Side-chain replacements in a nanobody directed at a cyanobacterial glutathione S-transferase family protein

The starting design is a 123-residue nanobody (VHH) that lies against a largely helical, hydrophobic surface of its target, a glutathione S-transferase family protein from Cyanophyceae. All structures and binding outcomes described here come from computation, not measurement. Residues are numbered sequentially along each chain, without an antibody numbering scheme.

Target sequence: MNQWVLFANATLGLGLFLEDRRDREMPRLLTPLNDILSEQPFLTGSELTVADVAVASYLYFAKLLLPIDFSDYPAVESYLERLSQRPAFRKTLGQR

Starting binder sequence: QVQLVETGGGLVQAGGSLRLSCAASGSTSGIDQVGWFRQAPGKEREFVATIVWSDGTAYYADSVKGRFTISRDNGKNMVYLQMHSLKPEDTAIYYCAALEIVLDDDPYFGVYWGQGTQVTVSS

The binder's CDR3 supplies most contacts. Its Leu99, Ile101, Leu103 and Pro107 cover a surface running from target Val50 to Leu65, and its Phe109 rests among target Val53, Ala56, Ser57, Tyr60 and Phe89. Binder Asp32 hydrogen-bonds to target Tyr58, while framework Phe37 and Phe47 meet target Leu65. Each mutant is compared with the parent sequence, meaning the best design at that point.

Leu99Ser is predicted to bind far more weakly than the parent sequence. The CDR3 leucine lies against target Phe61 and Leu65, whereas the serine mutant yields no reliable complex. A small polar side chain presumably cannot cover this hydrophobic patch.

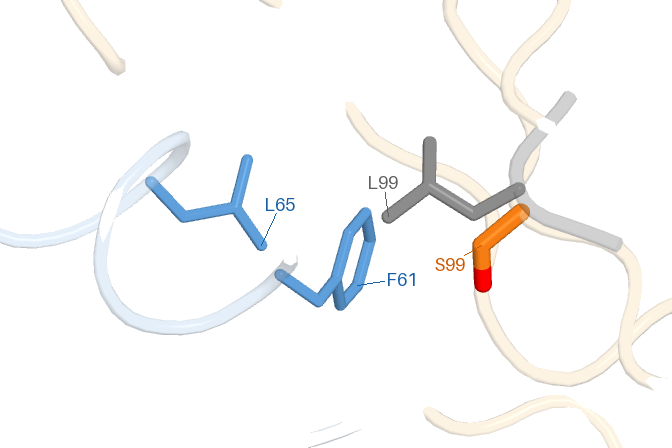
Leu99Ser near target Phe61 and Leu65, with the old side chain in gray, the new one in orange and target residues in blue. These views use one predicted model apiece and draw its polar contacts as dashes; the text goes by what most predictions agree on, which may be fewer bonds.

Carrying Ala98Leu, the binder forms a stronger predicted interaction, and this mutant becomes the parent sequence. The CDR3 alanine has no consistent target contact, and the leucine only grazes target Phe61. Binder Gln33, Arg45 and Phe47 gain contacts with target Phe61, Leu64 and Phe17, respectively, although a salt bridge from binder Lys65 to target Glu19 is lost. The benefit may therefore be indirect, arising from how the binder settles.

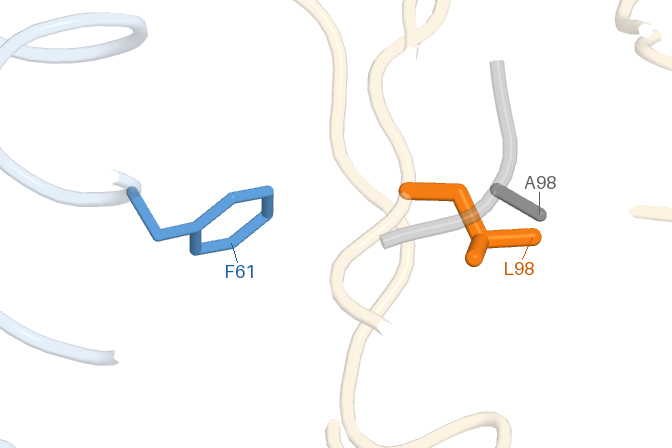
Ala98Leu beside target Phe61.

The Leu98Val/Ile101Glu mutant is set aside, with weaker predicted binding. Valine loses the light touch on target Phe61, and glutamate trades packing against target Ser57 and Tyr58 for a hydrogen bond to Ser57. That bond may not repay the cost of burying a charge, though either replacement could be responsible.

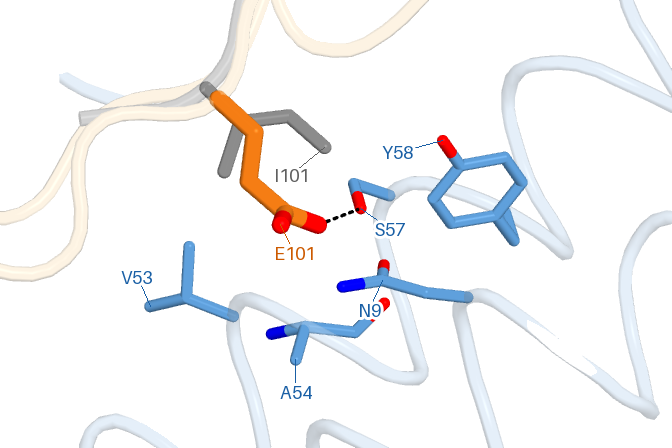
Ile101Glu among target Val53, Ala54, Ser57 and Tyr58.

Tyr59Met/Leu99Ile leaves the nanobody a much weaker binder in the prediction. In the parent sequence, CDR2 Tyr59 contacts target Leu14 and Leu18, and binder Leu99 now sits against target Ser57, Tyr58 and Phe61. The mutant has no dependable placement. Isoleucine branches closer to the backbone than leucine and may fit poorly, but its effect is not isolated.

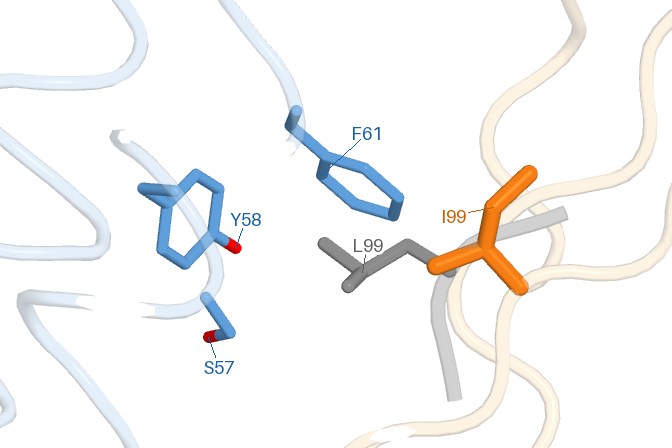
Leu99Ile with target Ser57, Tyr58 and Phe61.

Predicted binding, given Ile101Asn/Phe109Met, drops. Asparagine, like glutamate, exchanges packing for a hydrogen bond to target Ser57. Methionine preserves the backbone hydrogen bonds to target Ala88 and Arg90 but loses the ring's contacts with target Val53 and Tyr60. Reduced nonpolar coverage at either position could explain the decline.

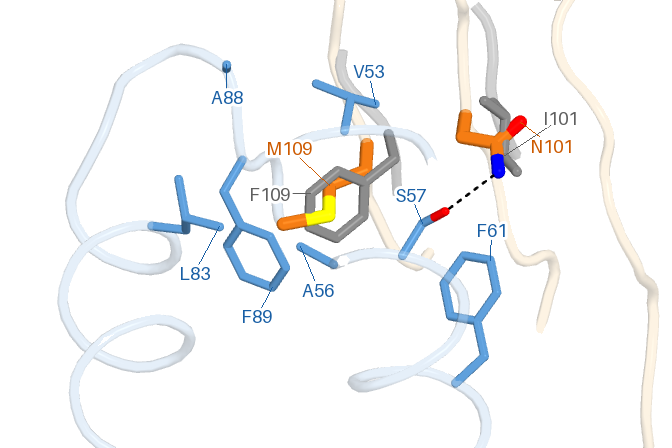
Ile101Asn/Phe109Met near target Val53, Ala56, Ser57 and Phe89.

With Thr50Tyr/Leu98Met in place, the binder roughly matches the parent sequence in predicted binding, and the parent is retained. Tyrosine contacts target Phe17, as the CDR2 threonine does in the parent, while methionine makes no lasting contact. The larger ring finds no additional partner, and a few contacts elsewhere disappear at little apparent cost.

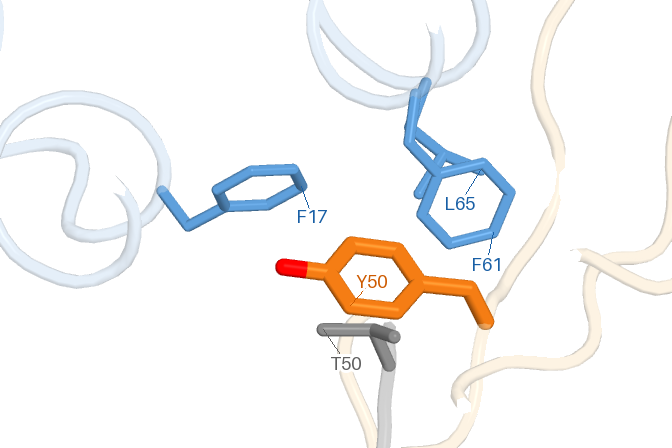
Thr50Tyr with target Phe17, Phe61 and Leu65.

Ile101Arg/Pro107Ile gives weaker computed binding than the parent sequence. Arginine keeps contact with target Ser57 but not Tyr58, and isoleucine touches target Leu48 and Val53 where proline covers Val50 and Val53. The binder shifts, and its Phe37 and Arg45 leave target Leu64. Both the added charge and the loss of proline's backbone constraint may disturb CDR3.

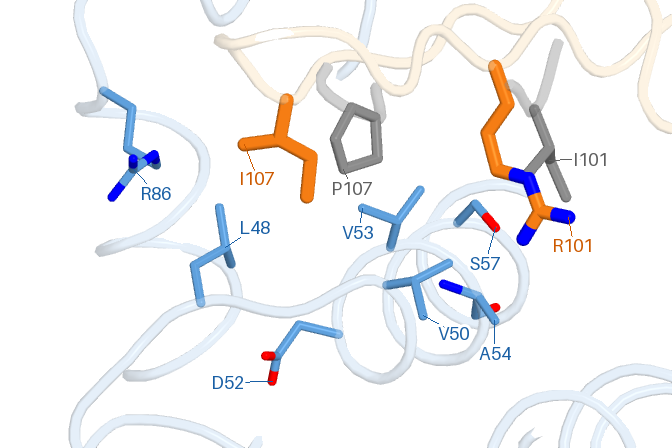
Ile101Arg/Pro107Ile near target Leu48, Val50, Val53 and Ser57.

Carrying Phe109Trp/Gly110Ser, the binder is expected to interact more weakly with the target. Tryptophan retains most of phenylalanine's contacts but loses target Ala56, while serine makes fuller contact than glycine with target Arg90. Binder Asp32 and Ile101 both lose target Tyr58. The larger ring or the less flexible backbone may unsettle the loop.

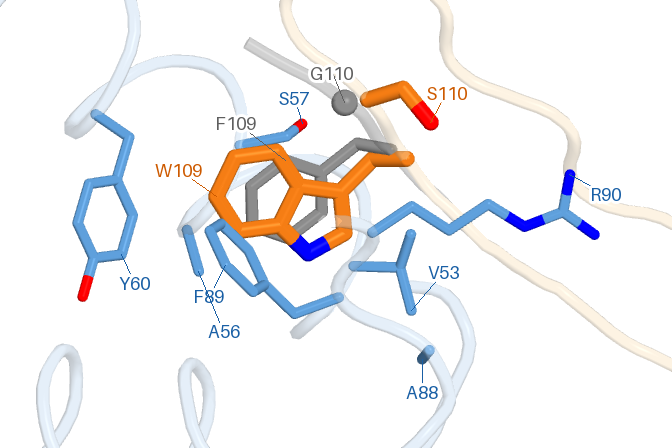
Phe109Trp/Gly110Ser with target Ala56, Tyr60, Phe89 and Arg90.

The Leu103Met/Val111Thr mutant is discarded, its predicted binding being far poorer. In the parent, binder Leu103 contacts target Val5 and Val53, and binder Val111 contacts target Tyr60, Phe61 and Leu64. No credible complex emerges for the mutant. Threonine would put a hydroxyl against nonpolar side chains, although the more flexible methionine may also contribute.

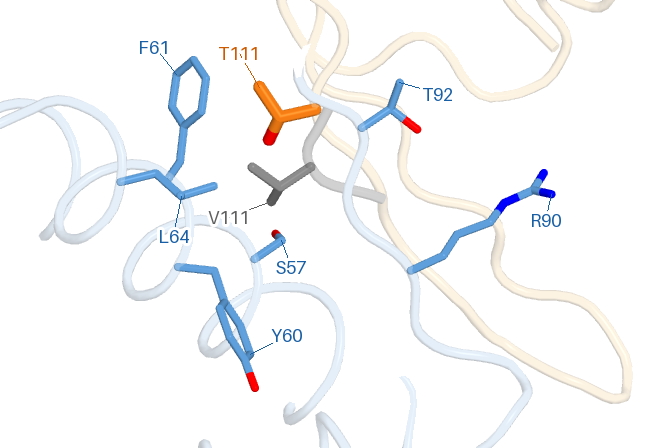
Val111Thr near target Tyr60, Phe61 and Leu64.

Leu99Val leaves the nanobody a far weaker predicted binder. Leucine's fit against target Ser57, Tyr58 and Phe61 gives way to an uncertain binding mode. Because this replacement stands alone, it suggests that hydrophobicity is insufficient here and that leucine's reach and shape matter.

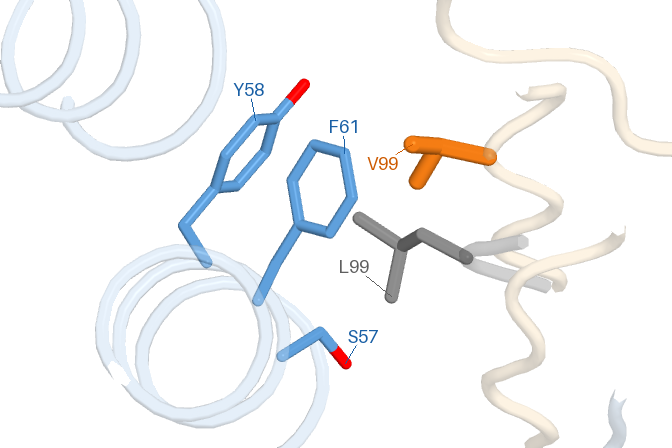
Leu99Val with target Ser57, Tyr58 and Phe61.

Modelled binding, given Tyr59Leu/Ile101Leu, rises, and both replacements enter the parent sequence. Binder Leu59 keeps tyrosine's contacts with target Leu14 and Leu18 and adds Phe17. Binder Leu101 lies on target Val53 and Ala54, rather than Ser57 and Tyr58, while binder Gln33 gains a hydrogen bond to that tyrosine. Both leucines face nonpolar partners, which plausibly helps, but their contributions cannot be separated.

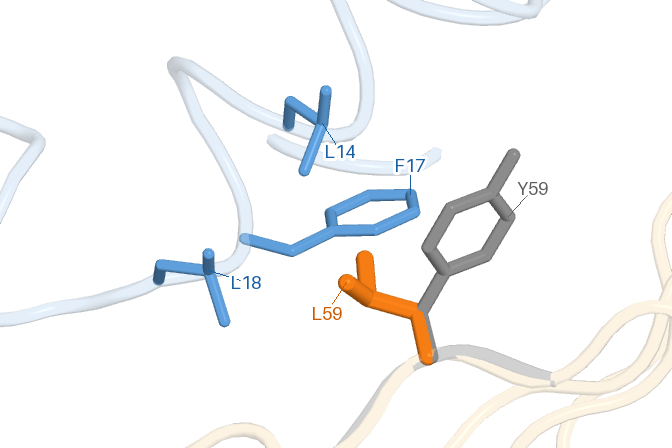
Tyr59Leu with target Leu14, Phe17 and Leu18, the old binder superimposed on the new pose.

With Gln33Ile/Val111Asn in place, the binder falls far below the parent sequence in the prediction. The parent's Gln33 hydrogen-bonds to target Tyr58 and its Val111 rests on target Phe61 and Leu64, whereas the mutant cannot be placed with confidence. A polar group at binder position 111 is again a suspect, but isoleucine may share the responsibility.

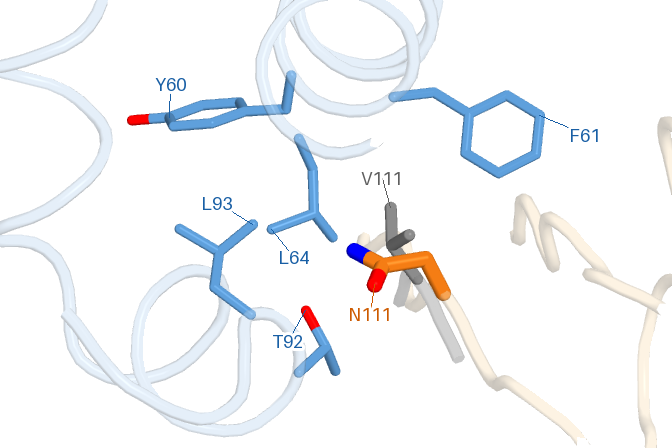
Val111Asn near target Tyr60, Phe61 and Leu64.

Asp32Thr/Phe109Met is computed to bind much more weakly than the parent sequence. Threonine loses the CDR1 hydrogen bond to target Tyr58 and only brushes target Ser57. Methionine keeps target Tyr60 but moves from Ala56, Ser57 and Phe89 toward Leu83 and Ser84. The whole binder shifts, consistent with the loss of one or both anchors.

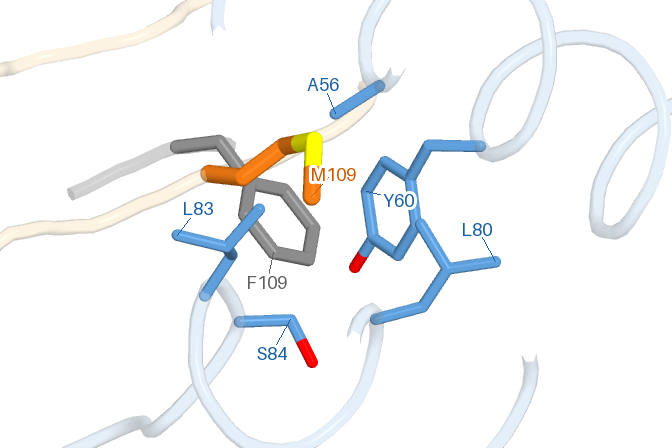
Phe109Met near target Tyr60, Leu83 and Ser84, the old binder superimposed on the new pose.

Carrying Leu99Phe, the binder forms a far weaker predicted interaction. The ring contacts target Phe61 and Leu64, abandoning leucine's hold on Ser57 and Tyr58. The binder is displaced, and its Asp32 and Gln33 lose their hydrogen bonds to target Tyr58. Phenylalanine appears too bulky for the space leucine occupies.

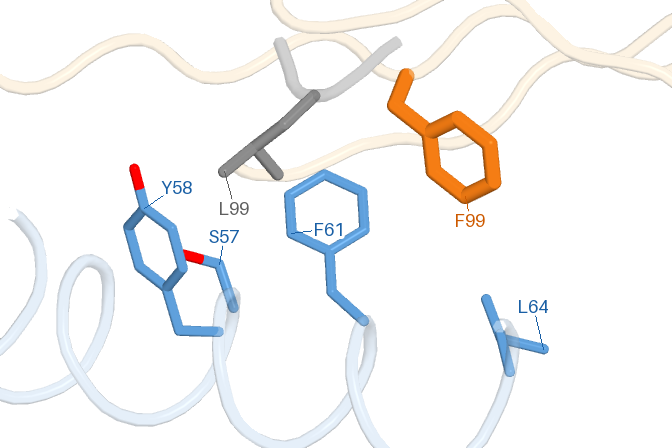
Leu99Phe with target Ser57, Tyr58, Phe61 and Leu64.

The Pro107Leu/Phe109Trp mutant is not kept, as its predicted binding is much weaker. Leucine touches target Leu48 instead of Val50 and Val53. Tryptophan stays near target Tyr60 and Phe89 but loses Ser57, and its backbone bonds to target Thr92 instead of Ala88. This stretch of CDR3 seems to accommodate the larger pair poorly.

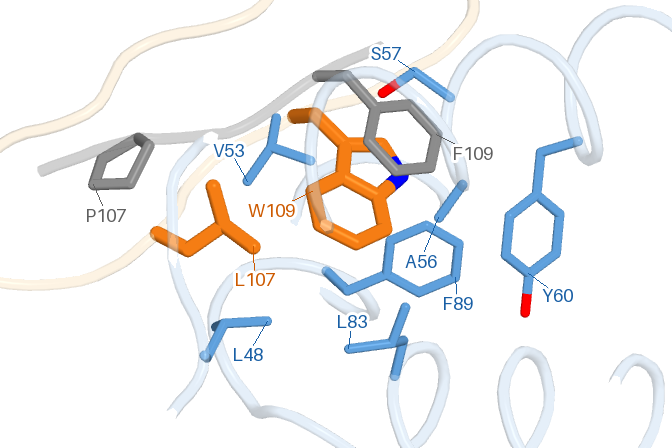
Pro107Leu/Phe109Trp near target Leu48, Val53, Tyr60 and Phe89.

Gln33Leu/Thr50Arg makes the nanobody a stronger predicted binder, and the pair is carried forward. Leucine gives up glutamine's hydrogen bond to target Tyr58 but packs among the rings of target Phe17, Tyr58 and Phe61. Arginine, like threonine, contacts target Phe17. Nonpolar filling of this aromatic cluster is a plausible explanation, although neither replacement is tested alone.

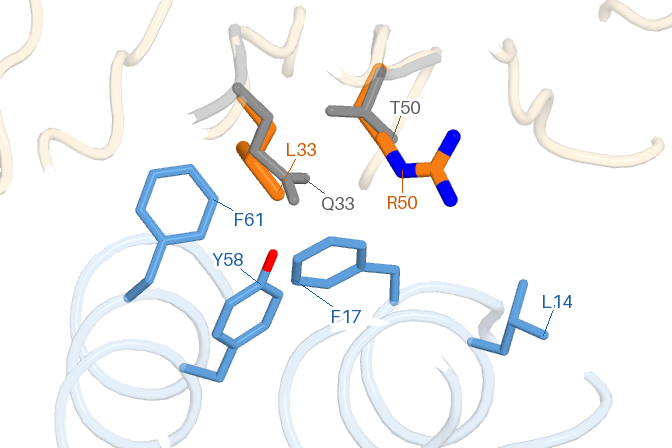
Gln33Leu/Thr50Arg with target Phe17, Tyr58 and Phe61.

Expected binding, given Leu59Gly, declines. Without a side chain, this CDR2 position no longer covers target Leu14, Phe17 and Leu18, and binder Leu33 also loses target Phe17. Binder Phe47 picks up target Leu14, apparently without compensating for the missing leucine.

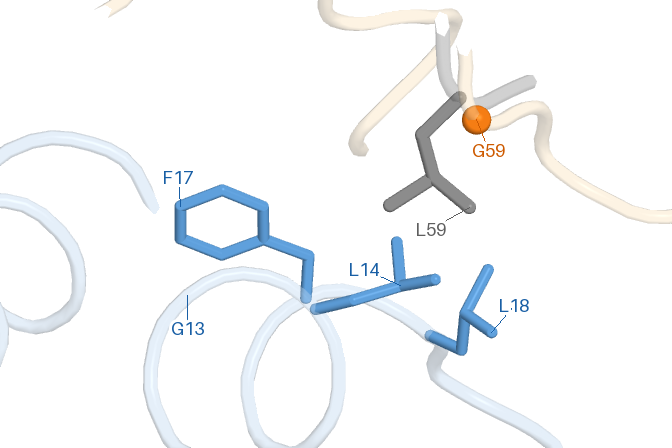
Leu59Gly near target Leu14, Phe17 and Leu18.

With Pro107Tyr/Phe109Lys in place, the binder is predicted to perform far worse than the parent sequence. Tyrosine retains proline's partners and adds target Thr49. Lysine keeps only target Val53 and Ser57, losing Ala56, Tyr60, Phe89 and the backbone bond to Ala88. A charged chain probably suits this aromatic pocket poorly, though the tyrosine may also be costly.

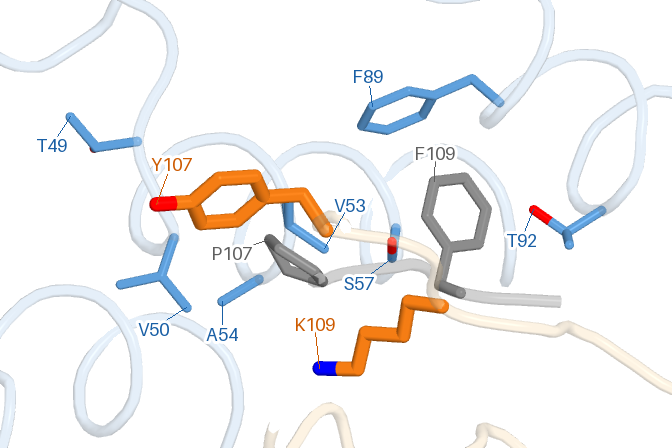
Pro107Tyr/Phe109Lys near target Thr49, Val50, Val53, Ser57 and Phe89.

Leu99Phe, made in the current parent sequence, again gives far weaker predicted binding. The ring meets target Phe61 and Leu65 but not Ser57 or Tyr58, and the binder shifts, its Phe37 leaving target Phe61 and Leu66. The apparent size mismatch thus persists with leucine at binder position 33.

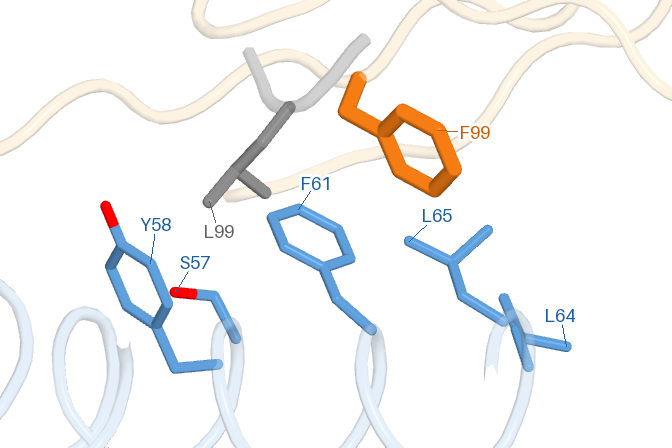
Leu99Phe with target Ser57, Tyr58, Phe61 and Leu65.

The best design carries Gln33Leu/Thr50Arg/Tyr59Leu/Ala98Leu/Ile101Leu. It is predicted to bind far better than the starting design, and its interface is modelled with confidence.

Final binder sequence: QVQLVETGGGLVQAGGSLRLSCAASGSTSGIDLVGWFRQAPGKEREFVARIVWSDGTALYADSVKGRFTISRDNGKNMVYLQMHSLKPEDTAIYYCALLELVLDDDPYFGVYWGQGTQVTVSS

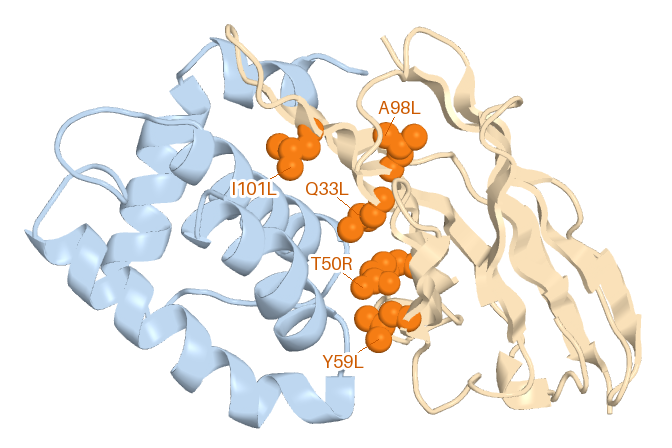
The final complex, with the target in pale blue, the binder in pale orange and side chains that differ from the start as orange spheres.

The predictions favor close-fitting nonpolar side chains across this site. The clearest preference is for binder Leu99 against target Ser57, Tyr58 and Phe61, where serine, valine and phenylalanine each carry a large penalty on their own. Single replacements also support leucine over alanine at binder position 98, and a side chain at position 59 that covers target Leu14, Phe17 and Leu18.

Paired replacements suggest leucine at binder position 33, within the target's aromatic cluster, and at 101, over target Val53 and Ala54. They also favor retaining binder Asp32 for its hydrogen bond to target Tyr58, Leu103 and Pro107 over the target valines, Phe109 beside target Tyr60 and Phe89, and Val111 against target Phe61 and Leu64. Binder position 50 appears more tolerant. The predictions argue against changing the size or branching of binder residue 99, and against polar or charged side chains at 101, 109 and 111, even where they offer a new hydrogen bond.